Mutating a minibinder against a nuclear transport factor 2 family protein

The starting design is an 87-residue minibinder that rests two helices and the long loop between them against a nuclear transport factor 2 family protein from Streptomycetaceae.

Target: MTTATADAGLYGEIQAFYAHHMRLVDDGHIDAWGETFTHDATISNNANPRPAHGRDAIVAVIRRAHAELAARGVQHRHWMGMTTVEPIDEHTVRATSYALLMAVGKDRAPQIDRSTACVDEIVRTEGRWQIRDRRVRHDALPA

Starting design: GKLSKKEEKTLIKILEAQLDYAEENPDASDDDYNAMYTVYWILLYHHYGFPYYYYYYYYEGDPWTDDEKKALKKQVKALIKALKKSQ

This is the structural model for those sequences.
């Protein structure tokens, strides 16, 4: 056992954060979901060579995605699991997870739209957790 | 939007030429990178089903950074290799 693994209390805090974070976006509360990122947060992935820089850019992308799903009658459900939490310093953790993005529509079989590996740098500021950096690897892509 | 096999093959050749040009020309313009980015997303959508909203309209017109150029060339190279294996 290494000392890099979070204790049960910290692990539980991060799990509760992710549950809140993902329900916000799945339920269409995009502005509140944006508040779970720092103002200067970044998201990068192996699909888009151009990272999203800043909360406003992140929210804009997801608002568009949500509107397009809603127009098609599709509900997304983010399932994160197999999470490890590594304390970096007093206010920062690195969390590594698998994330499945399920697509659900009325009278349709649920489908897994995306299989990903996700690495988050999450910071605690004034008693709350916020994502500062998210790196997503879409498993289907070649790079 | 479904591409025929001939259309896909043509776009792969175009993407190869765009990549070769960008690798050979350090002063390739933002327009050159925008064109490559467009073809990249067409093929990515066709082959892997990634929706066009990953194609960030909000970044159209913004200059490409050196890191972004490097990332696009790497991702394009990997995509070309993968698509040729599946032919």
């Amino acid at each position: 056992m290494t000392t890099a693994t979070a204790d049960a209390g910290l692990y539980g805090e991060i799990q509760a954060f992710y549950a809140h974070h993902m329900r916000l976006v799945d339920d269409g509360h995009i502005d509140a979901w944006g508040e779970t990122f720092t103002h200067d947060a970044t998201i990068s992935n192996n699909a888009n060579p151009r990272p999203a820089h800043g909360r406003d850019a992140i929210v804009a992308v997801i608002r568009r995605a949500h509107a397009e799903l809603a127009a098609r009658g599709v509900q997304h459900r983010h399932w994160m699991g197999m999470t490890t939490v590594e304390p970096i310093d007093e206010h920062t953790v690195r969390a590594t997870s698998y994330a499945l993005l399920m697509a659900v529509g009325k009278d349709r079989a649920p489908q897994i739209d995306r299989s990903t590996a996700c690495v988050d740098e999450i910071v605690r500021t004034e008693g709350r957790w916020q994502i500062r950096d998210r790196r997503v690897r879409h498993d289907a892509l070649p790079a | 939007g479904k591409l025929s096999k001939k259309e896909e093959k043509t776009l792969i050749k175009i993407l190869e030429a765009q990549l070769d040009y960008a690798e050979e020309n350090p002063d390739a313009s933002d327009d050159d990178y925008n064109a490559m980015y467009t073809v990249y997303w067409i093929l990515l959508y066709h082959h892997y089903g990634f929706p066009y909203y990953y194609y960030y309209y909000y970044y159209e017109g913004d200059p490409w950074t050196d890191d972004e150029k490097k990332a696009l060339k790497k991702q394009v190279k990997a995509l070309i290799k993968a698509l040729k294996k599946s032919q």

Below, target residues are marked as such, and all others belong to the binder. Helices 2 and 3 meet the target's N46 to R50 loop and its A140 to A143 tail. The binder's tyrosine-rich loop reaches target R114 and H138 on the strands, and a helix carrying target V61 and R64. All structures and changes in binding here are computed, not measured. Each variant is made from, and compared with, the best design so far, called the parent sequence.

Problem 1. Y40 in helix 2 hydrogen-bonds to the backbone of target A47. In the loop, F50 lies against target A47, R114, H138 and L141, and P51 grazes target R114. Is Y40D/F50M/P51A a gain-of-affinity variant?

Solution. No, predicted affinity falls sharply. D40 loses the hydrogen bond and M50 no longer reaches target A47, while A51 still grazes target R114. Losing either aromatic ring could be responsible.

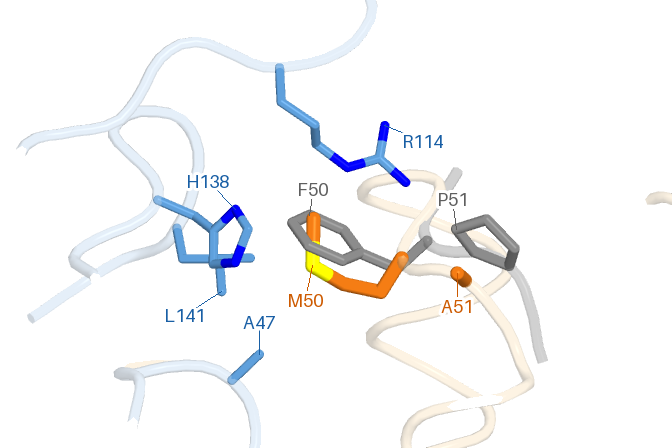
F50M and P51A beside target A47, R114, H138 and L141, with old side chains gray, new ones orange and target residues blue. Here and below, any dashes link polar atoms that lie close in one sampled model; the text counts only contacts that most of the models share.

Problem 2. In helix 3, Q75 hydrogen-bonds to the backbone of target N46 and touches target P49. A78 meets target P142 and A143, and L79 brushes target P142. Can Q75T/A78S/L79V be ordered without fear of losing binding?

Solution. No, binding is expected to drop. S78 and V79 both contact target P142, but T75 hardly reaches target N46. Threonine may be too short here, though its effect is not isolated.

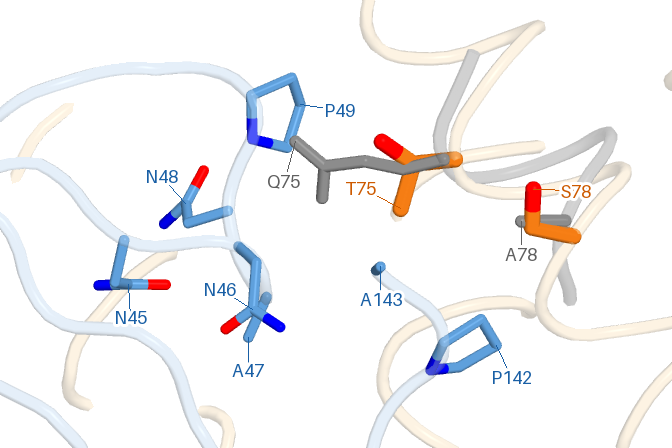
Q75T and A78S with target N46, P49, P142 and A143.

Problem 3. Loop residue Y52 only skims target R64. What is the net effect of Y52E on binding?

Solution. A predicted net gain, so Y52E joins the parent sequence. E52 makes no lasting contact, but Y55 gains hydrogen bonds to target N48 and R114, and Y54 reaches target L69, while F50 leaves target A47. The benefit seems indirect, perhaps from a resettled loop.

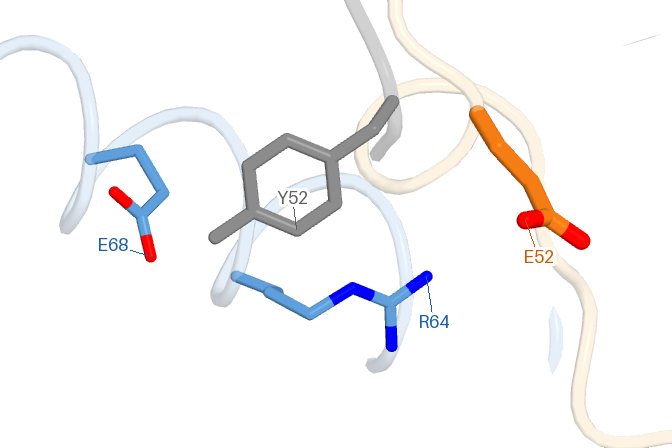
Y52E with target R64 and E68.

Problem 4. In helix 2, Y37 hydrogen-bonds to target N48 and lies along target N48 to R50, while Y48 covers target A140 to P142. Loop residue Y55 touches target A47 and hydrogen-bonds to target N48, R114 and H138. Is Y37F/Y48I/Y55H positive, negative or null for affinity?

Solution. Strongly negative, by prediction. F37 lacks the hydroxyl for its hydrogen bond, I48 keeps only target L141, and H55 has no stable contact. Weakening several parts of the interface together probably explains the large drop.

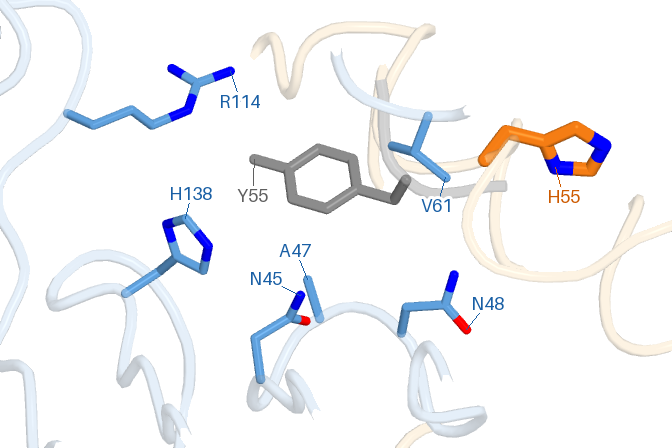
Y55H with target A47, N48, R114 and H138.

Problem 5. In the loop, F50 contacts target R114, H138 and L141. Y54 touches target A65 and L69 and hydrogen-bonds to target R72, and Y57 rests on target P51, A52 and V61. Which way does F50I/Y54L/Y57M shift affinity?

Solution. Downward; predicted affinity drops. I50 loses target R114, M57 keeps only target V61, and L54 trades the old contacts for a backbone hydrogen bond to target N48. The replacements may cover less surface than the rings.

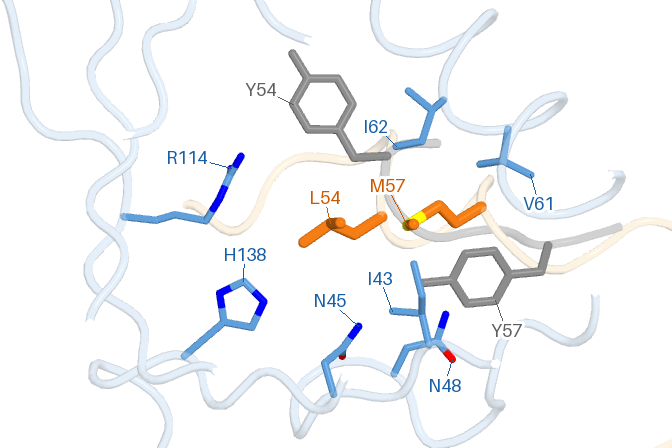
Y57M and Y54L with target N45, N48, V61 and R114.

Problem 6. Loop residue D62 hydrogen-bonds through its backbone to target R50. What is the verdict on D62E: a help, a hindrance or neither?

Solution. A hindrance to predicted binding. E62 keeps that bond, but L44 leaves target L141, Y54 leaves target L69, and Y55 exchanges its hydrogen bond to target N48 for packing. Y59 gains a bond to target H53. The contact at position 62 itself does not explain the loss.

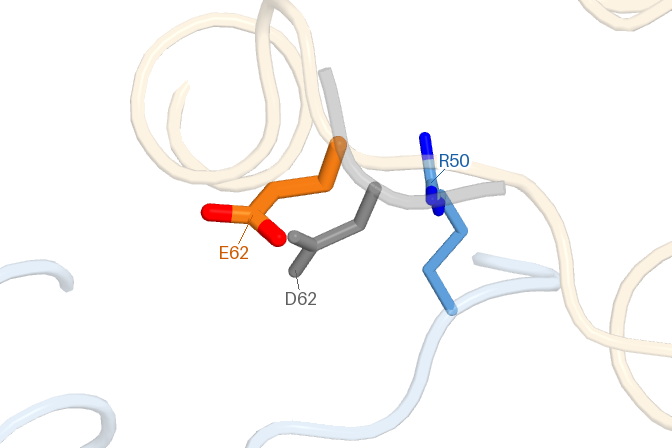
D62E with target R50.

Problem 7. In helix 2, Y40 bonds to the backbone of target A47, and I42 has no regular target partner. Loop residue Y53 touches target E68 and bonds through its backbone to target R64. Is Y40W/I42L/Y53H a gain-of-affinity variant?

Solution. No, computed affinity is much reduced. H53 finds target A65 and E68, and L42 stays out of contact. W40 spreads over target A47 to P49 without the hydrogen bond, while W41 loses target A47 and N48. The bulkier ring may displace its neighbour.

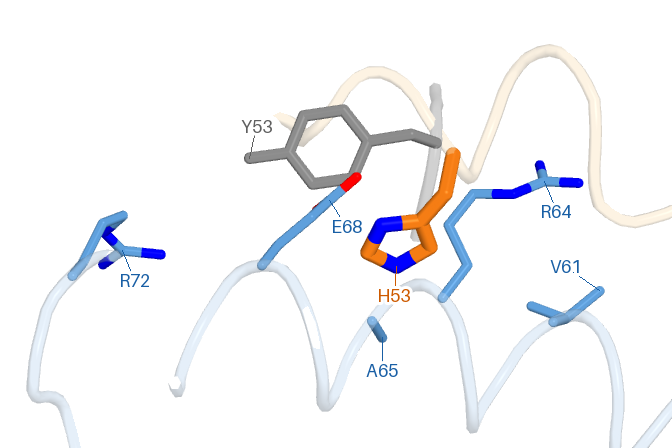
Y53H with target R64, A65 and E68.

Problem 8. Again Y40 bonds to target A47, F50 lies against target R114, H138 and L141, and Y53 meets target R64 and E68. Is Y40W/F50H/Y53H safe to order without losing binding?

Solution. No, modelled binding drops steeply. H50 has only a backbone hydrogen bond to target R114, and H53 moves to target L101. W41 again loses its contacts beside W40, which supports the crowding idea, although the more polar ring at position 50 may also cost.

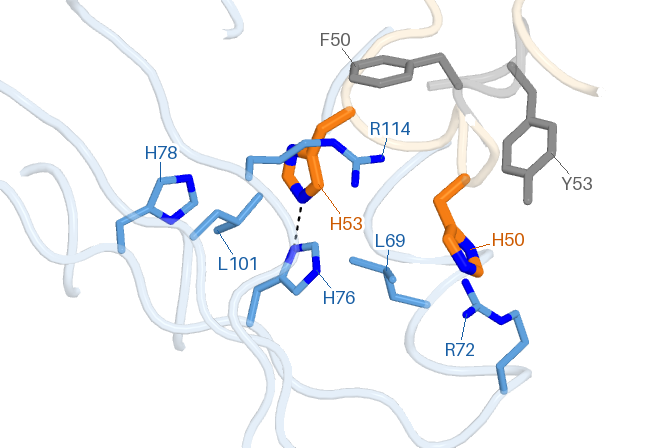
Y53H and F50H near target L101 and R114, with the old binder laid onto the new pose.

Problem 9. Loop residue Y54 touches target A65 and L69 and bonds to target R72. What net effect does Y54Q have on binding?

Solution. Essentially none is predicted, and the parent sequence stays. Q54 hydrogen-bonds to target R114 instead. The new bond may offset the lost contacts, so this ring appears dispensable.

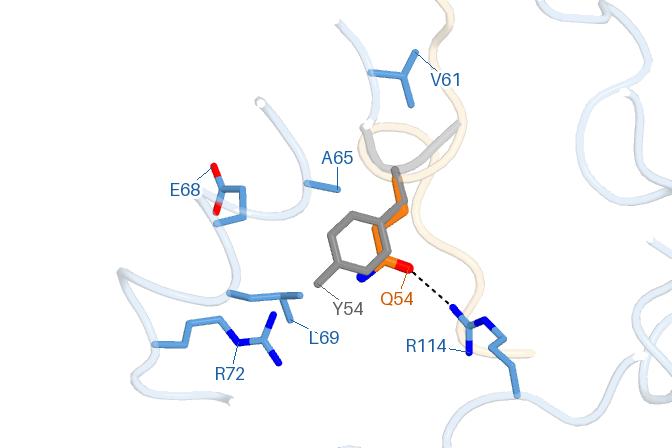
Y54Q with target A65, L69, R72 and R114.

Problem 10. In the loop, Y55 engages target A47, N48, R114 and H138, while the backbones of Y56 and D62 bond to target R64 and R50, respectively. In helix 3, binder E68 touches target P51 and forms a salt bridge with target R50. Does Y55G/Y56W/D62R/E68V rate as positive, negative or null?

Solution. Heavily negative for predicted affinity. G55 and W56 hold no steady contacts. R62 and V68 both touch target R50, but the salt bridge is gone. Stripping the Y55 side chain and adding positive charge beside an arginine are both plausible causes.

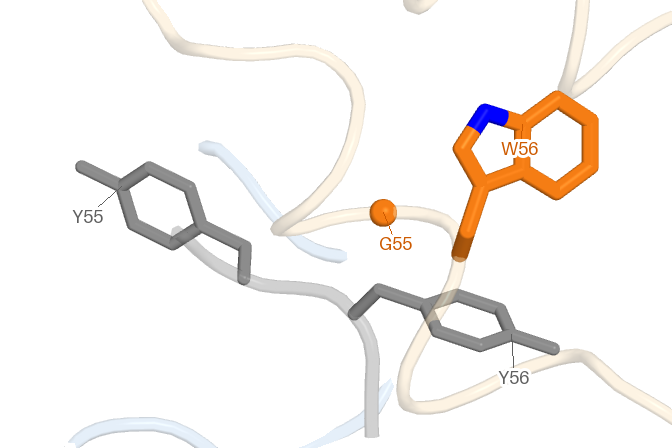
Y55G and Y56W, with the old binder laid onto the new pose and no target residue near enough to draw.

Problem 11. A17 in helix 1 makes no consistent target contact. In the loop, Y54 meets target A65, L69 and R72, and the Y56 backbone bonds to target R64. In which direction does A17G/Y54Q/Y56E move affinity?

Solution. Upward; predicted affinity rises, and all three mutations enter the parent sequence. G17 remains off the interface and Q54 bonds to target R114. E56 keeps the backbone bond and adds a salt bridge to target R64. Since Y54Q alone is about neutral, that charge pair is the likeliest contributor, though no variant isolates it.

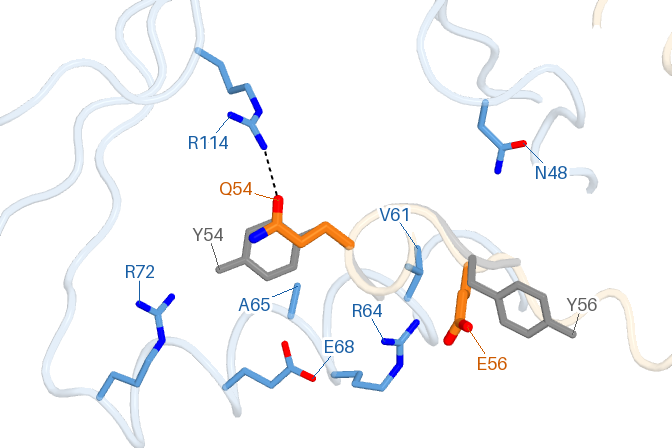
Y54Q and Y56E with target R64, A65, R72 and R114.

Problem 12. Y45 in helix 2 and V76 in helix 3 have no stable target contacts. The D62 backbone bonds to target R50, and Q75 touches target P49 and bonds to the backbone of target N46 and A47. Is Y45D/D62E/Q75M/V76A a help, a hindrance or neither?

Solution. A help to predicted binding, and all four mutations are carried forward. M75 lies against target N46, N48 and P49, E62 keeps its bond, and D45 and A76 stay out of contact. Methionine's long, flexible side chain may repay the lost hydrogen bonds through packing. D62E hurts alone in an earlier parent sequence, so it may merely be tolerated here.

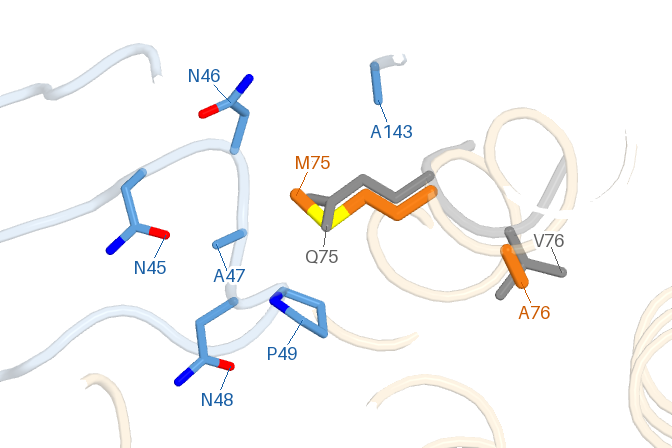
Q75M and V76A with target N46, A47, N48 and P49.

Problem 13. Y37 bonds to target N48 and lines target P49 and R50. F50 contacts target R114, H138 and L141, and A71 in helix 3 touches target P49. Does Y37W/F50H/A71E gain affinity?

Solution. No, a large loss is predicted. E71 still touches target P49, but W37 loses the hydrogen bond and target R50, and H50 keeps only target R114. W41 also leaves target A47 and N48. Poorer fit at both aromatic positions is a reasonable inference.

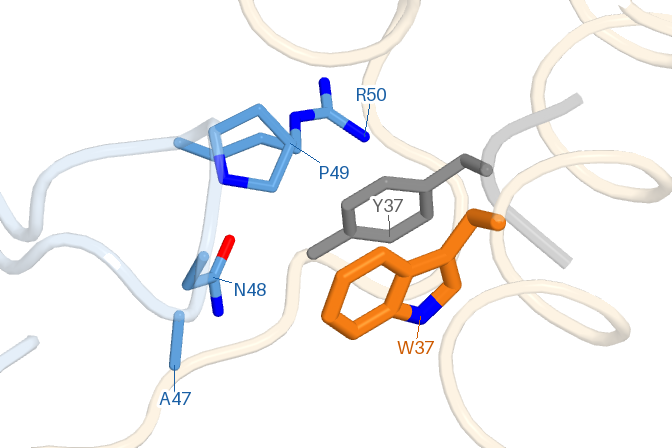
Y37W with target A47, N48, P49 and R50.

Problem 14. Y48 covers target A140 to P142. In helix 3, L72 touches target P49, and M75 meets target N46, N48 and P49. Can Y48H/L72F/M75E be ordered without risking binding?

Solution. No, predicted binding is far worse. The binder cannot be placed reliably, so there are no new contacts to interpret. Burying a charge at position 75 or crowding target P49 might contribute, but that is conjecture.

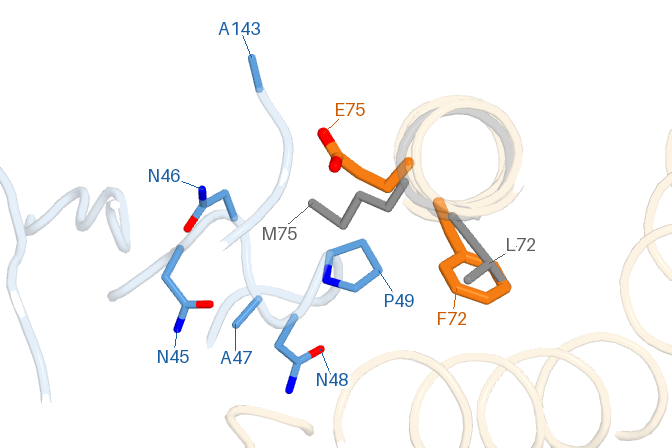
M75E and L72F with target N46, N48 and P49.

Problem 15. L44 in helix 2 bridges target A47 and L141, F50 lies against target R114, H138 and L141, and A71 and L72 meet target P49. What is the net effect of L44I/F50G/A71I/L72A?

Solution. A large net loss in computed binding. I71 and A72 still touch target P49, but I44 only grazes target L141 and G50 scarcely reaches target R114. Thinner packing around target L141 is a likely cause.

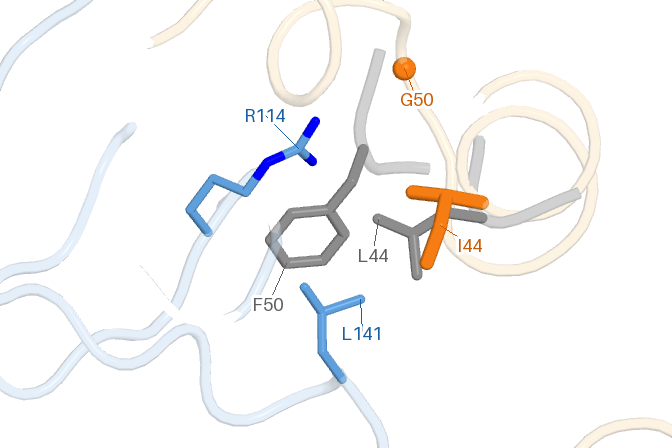
F50G and L44I near target R114 and L141, with the old binder laid onto the new pose.

Problem 16. Loop residue W64 rests on target P49 and R50. How does W64Q rate for affinity: positive, negative or null?

Solution. Strongly negative in the prediction. Q64 keeps only target R50, and the binder shifts. Y37 loses packing against target N48 and R50, and E56 comes near the like charge of target E68. E52 pairs with target R72, apparently too little to compensate. This single mutation suggests that the broad tryptophan ring holds the pose.

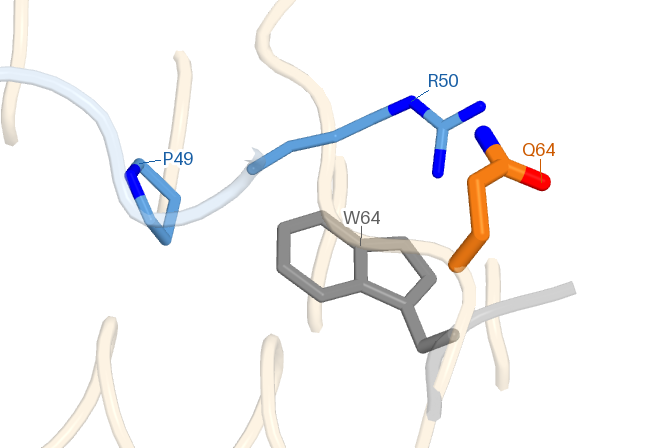
W64Q with target P49 and R50.

The best design is the variant from Problem 12, carrying A17G, Y45D, Y52E, Y54Q, Y56E, D62E, Q75M and V76A. It is predicted to bind far better than the starting design, with a confidently modelled interface.

Final design: GKLSKKEEKTLIKILEGQLDYAEENPDASDDDYNAMYTVYWILLDHHYGFPEYQYEYYYEGEPWTDDEKKALKKMAKALIKALKKSQ

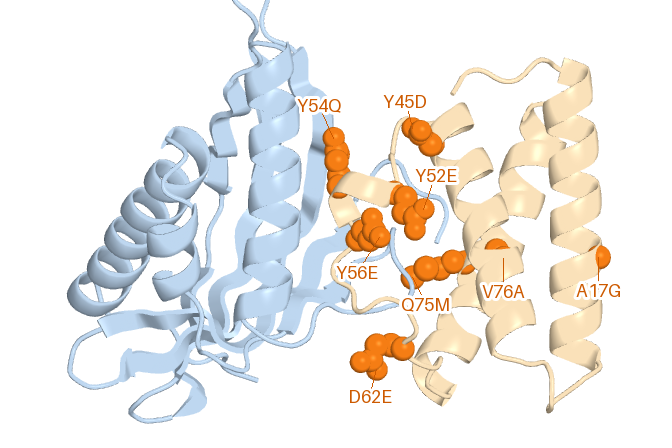
The final complex, with the target pale blue, the binder pale orange and side chains that differ from the start as orange spheres.

The predictions favor a binder that wraps the target's N46 to R50 loop. Y37 and Y40 supply rings that also hydrogen-bond, W41, W64, A71, L72 and M75 supply nonpolar packing, and binder E68 supplies a negative charge for target R50. Of these, W64 has the most direct evidence. Around target R114, H138 and L141, the favored designs keep L44, the aromatic Y48 and F50, and the hydrogen-bonding Y55, although these are mutated only in combinations.

Elsewhere in the binder's loop, the predictions accept polar side chains: glutamate helps at 52, glutamate at 56 accompanies a gain near target R64, and glutamine is tolerated at 54. They disfavor W64Q and D62E alone, along with combinations that replace F50 or Y55, swap Y37 or Y40 for tryptophan, put threonine or glutamate at 75, or remove the negative charge beside target R50.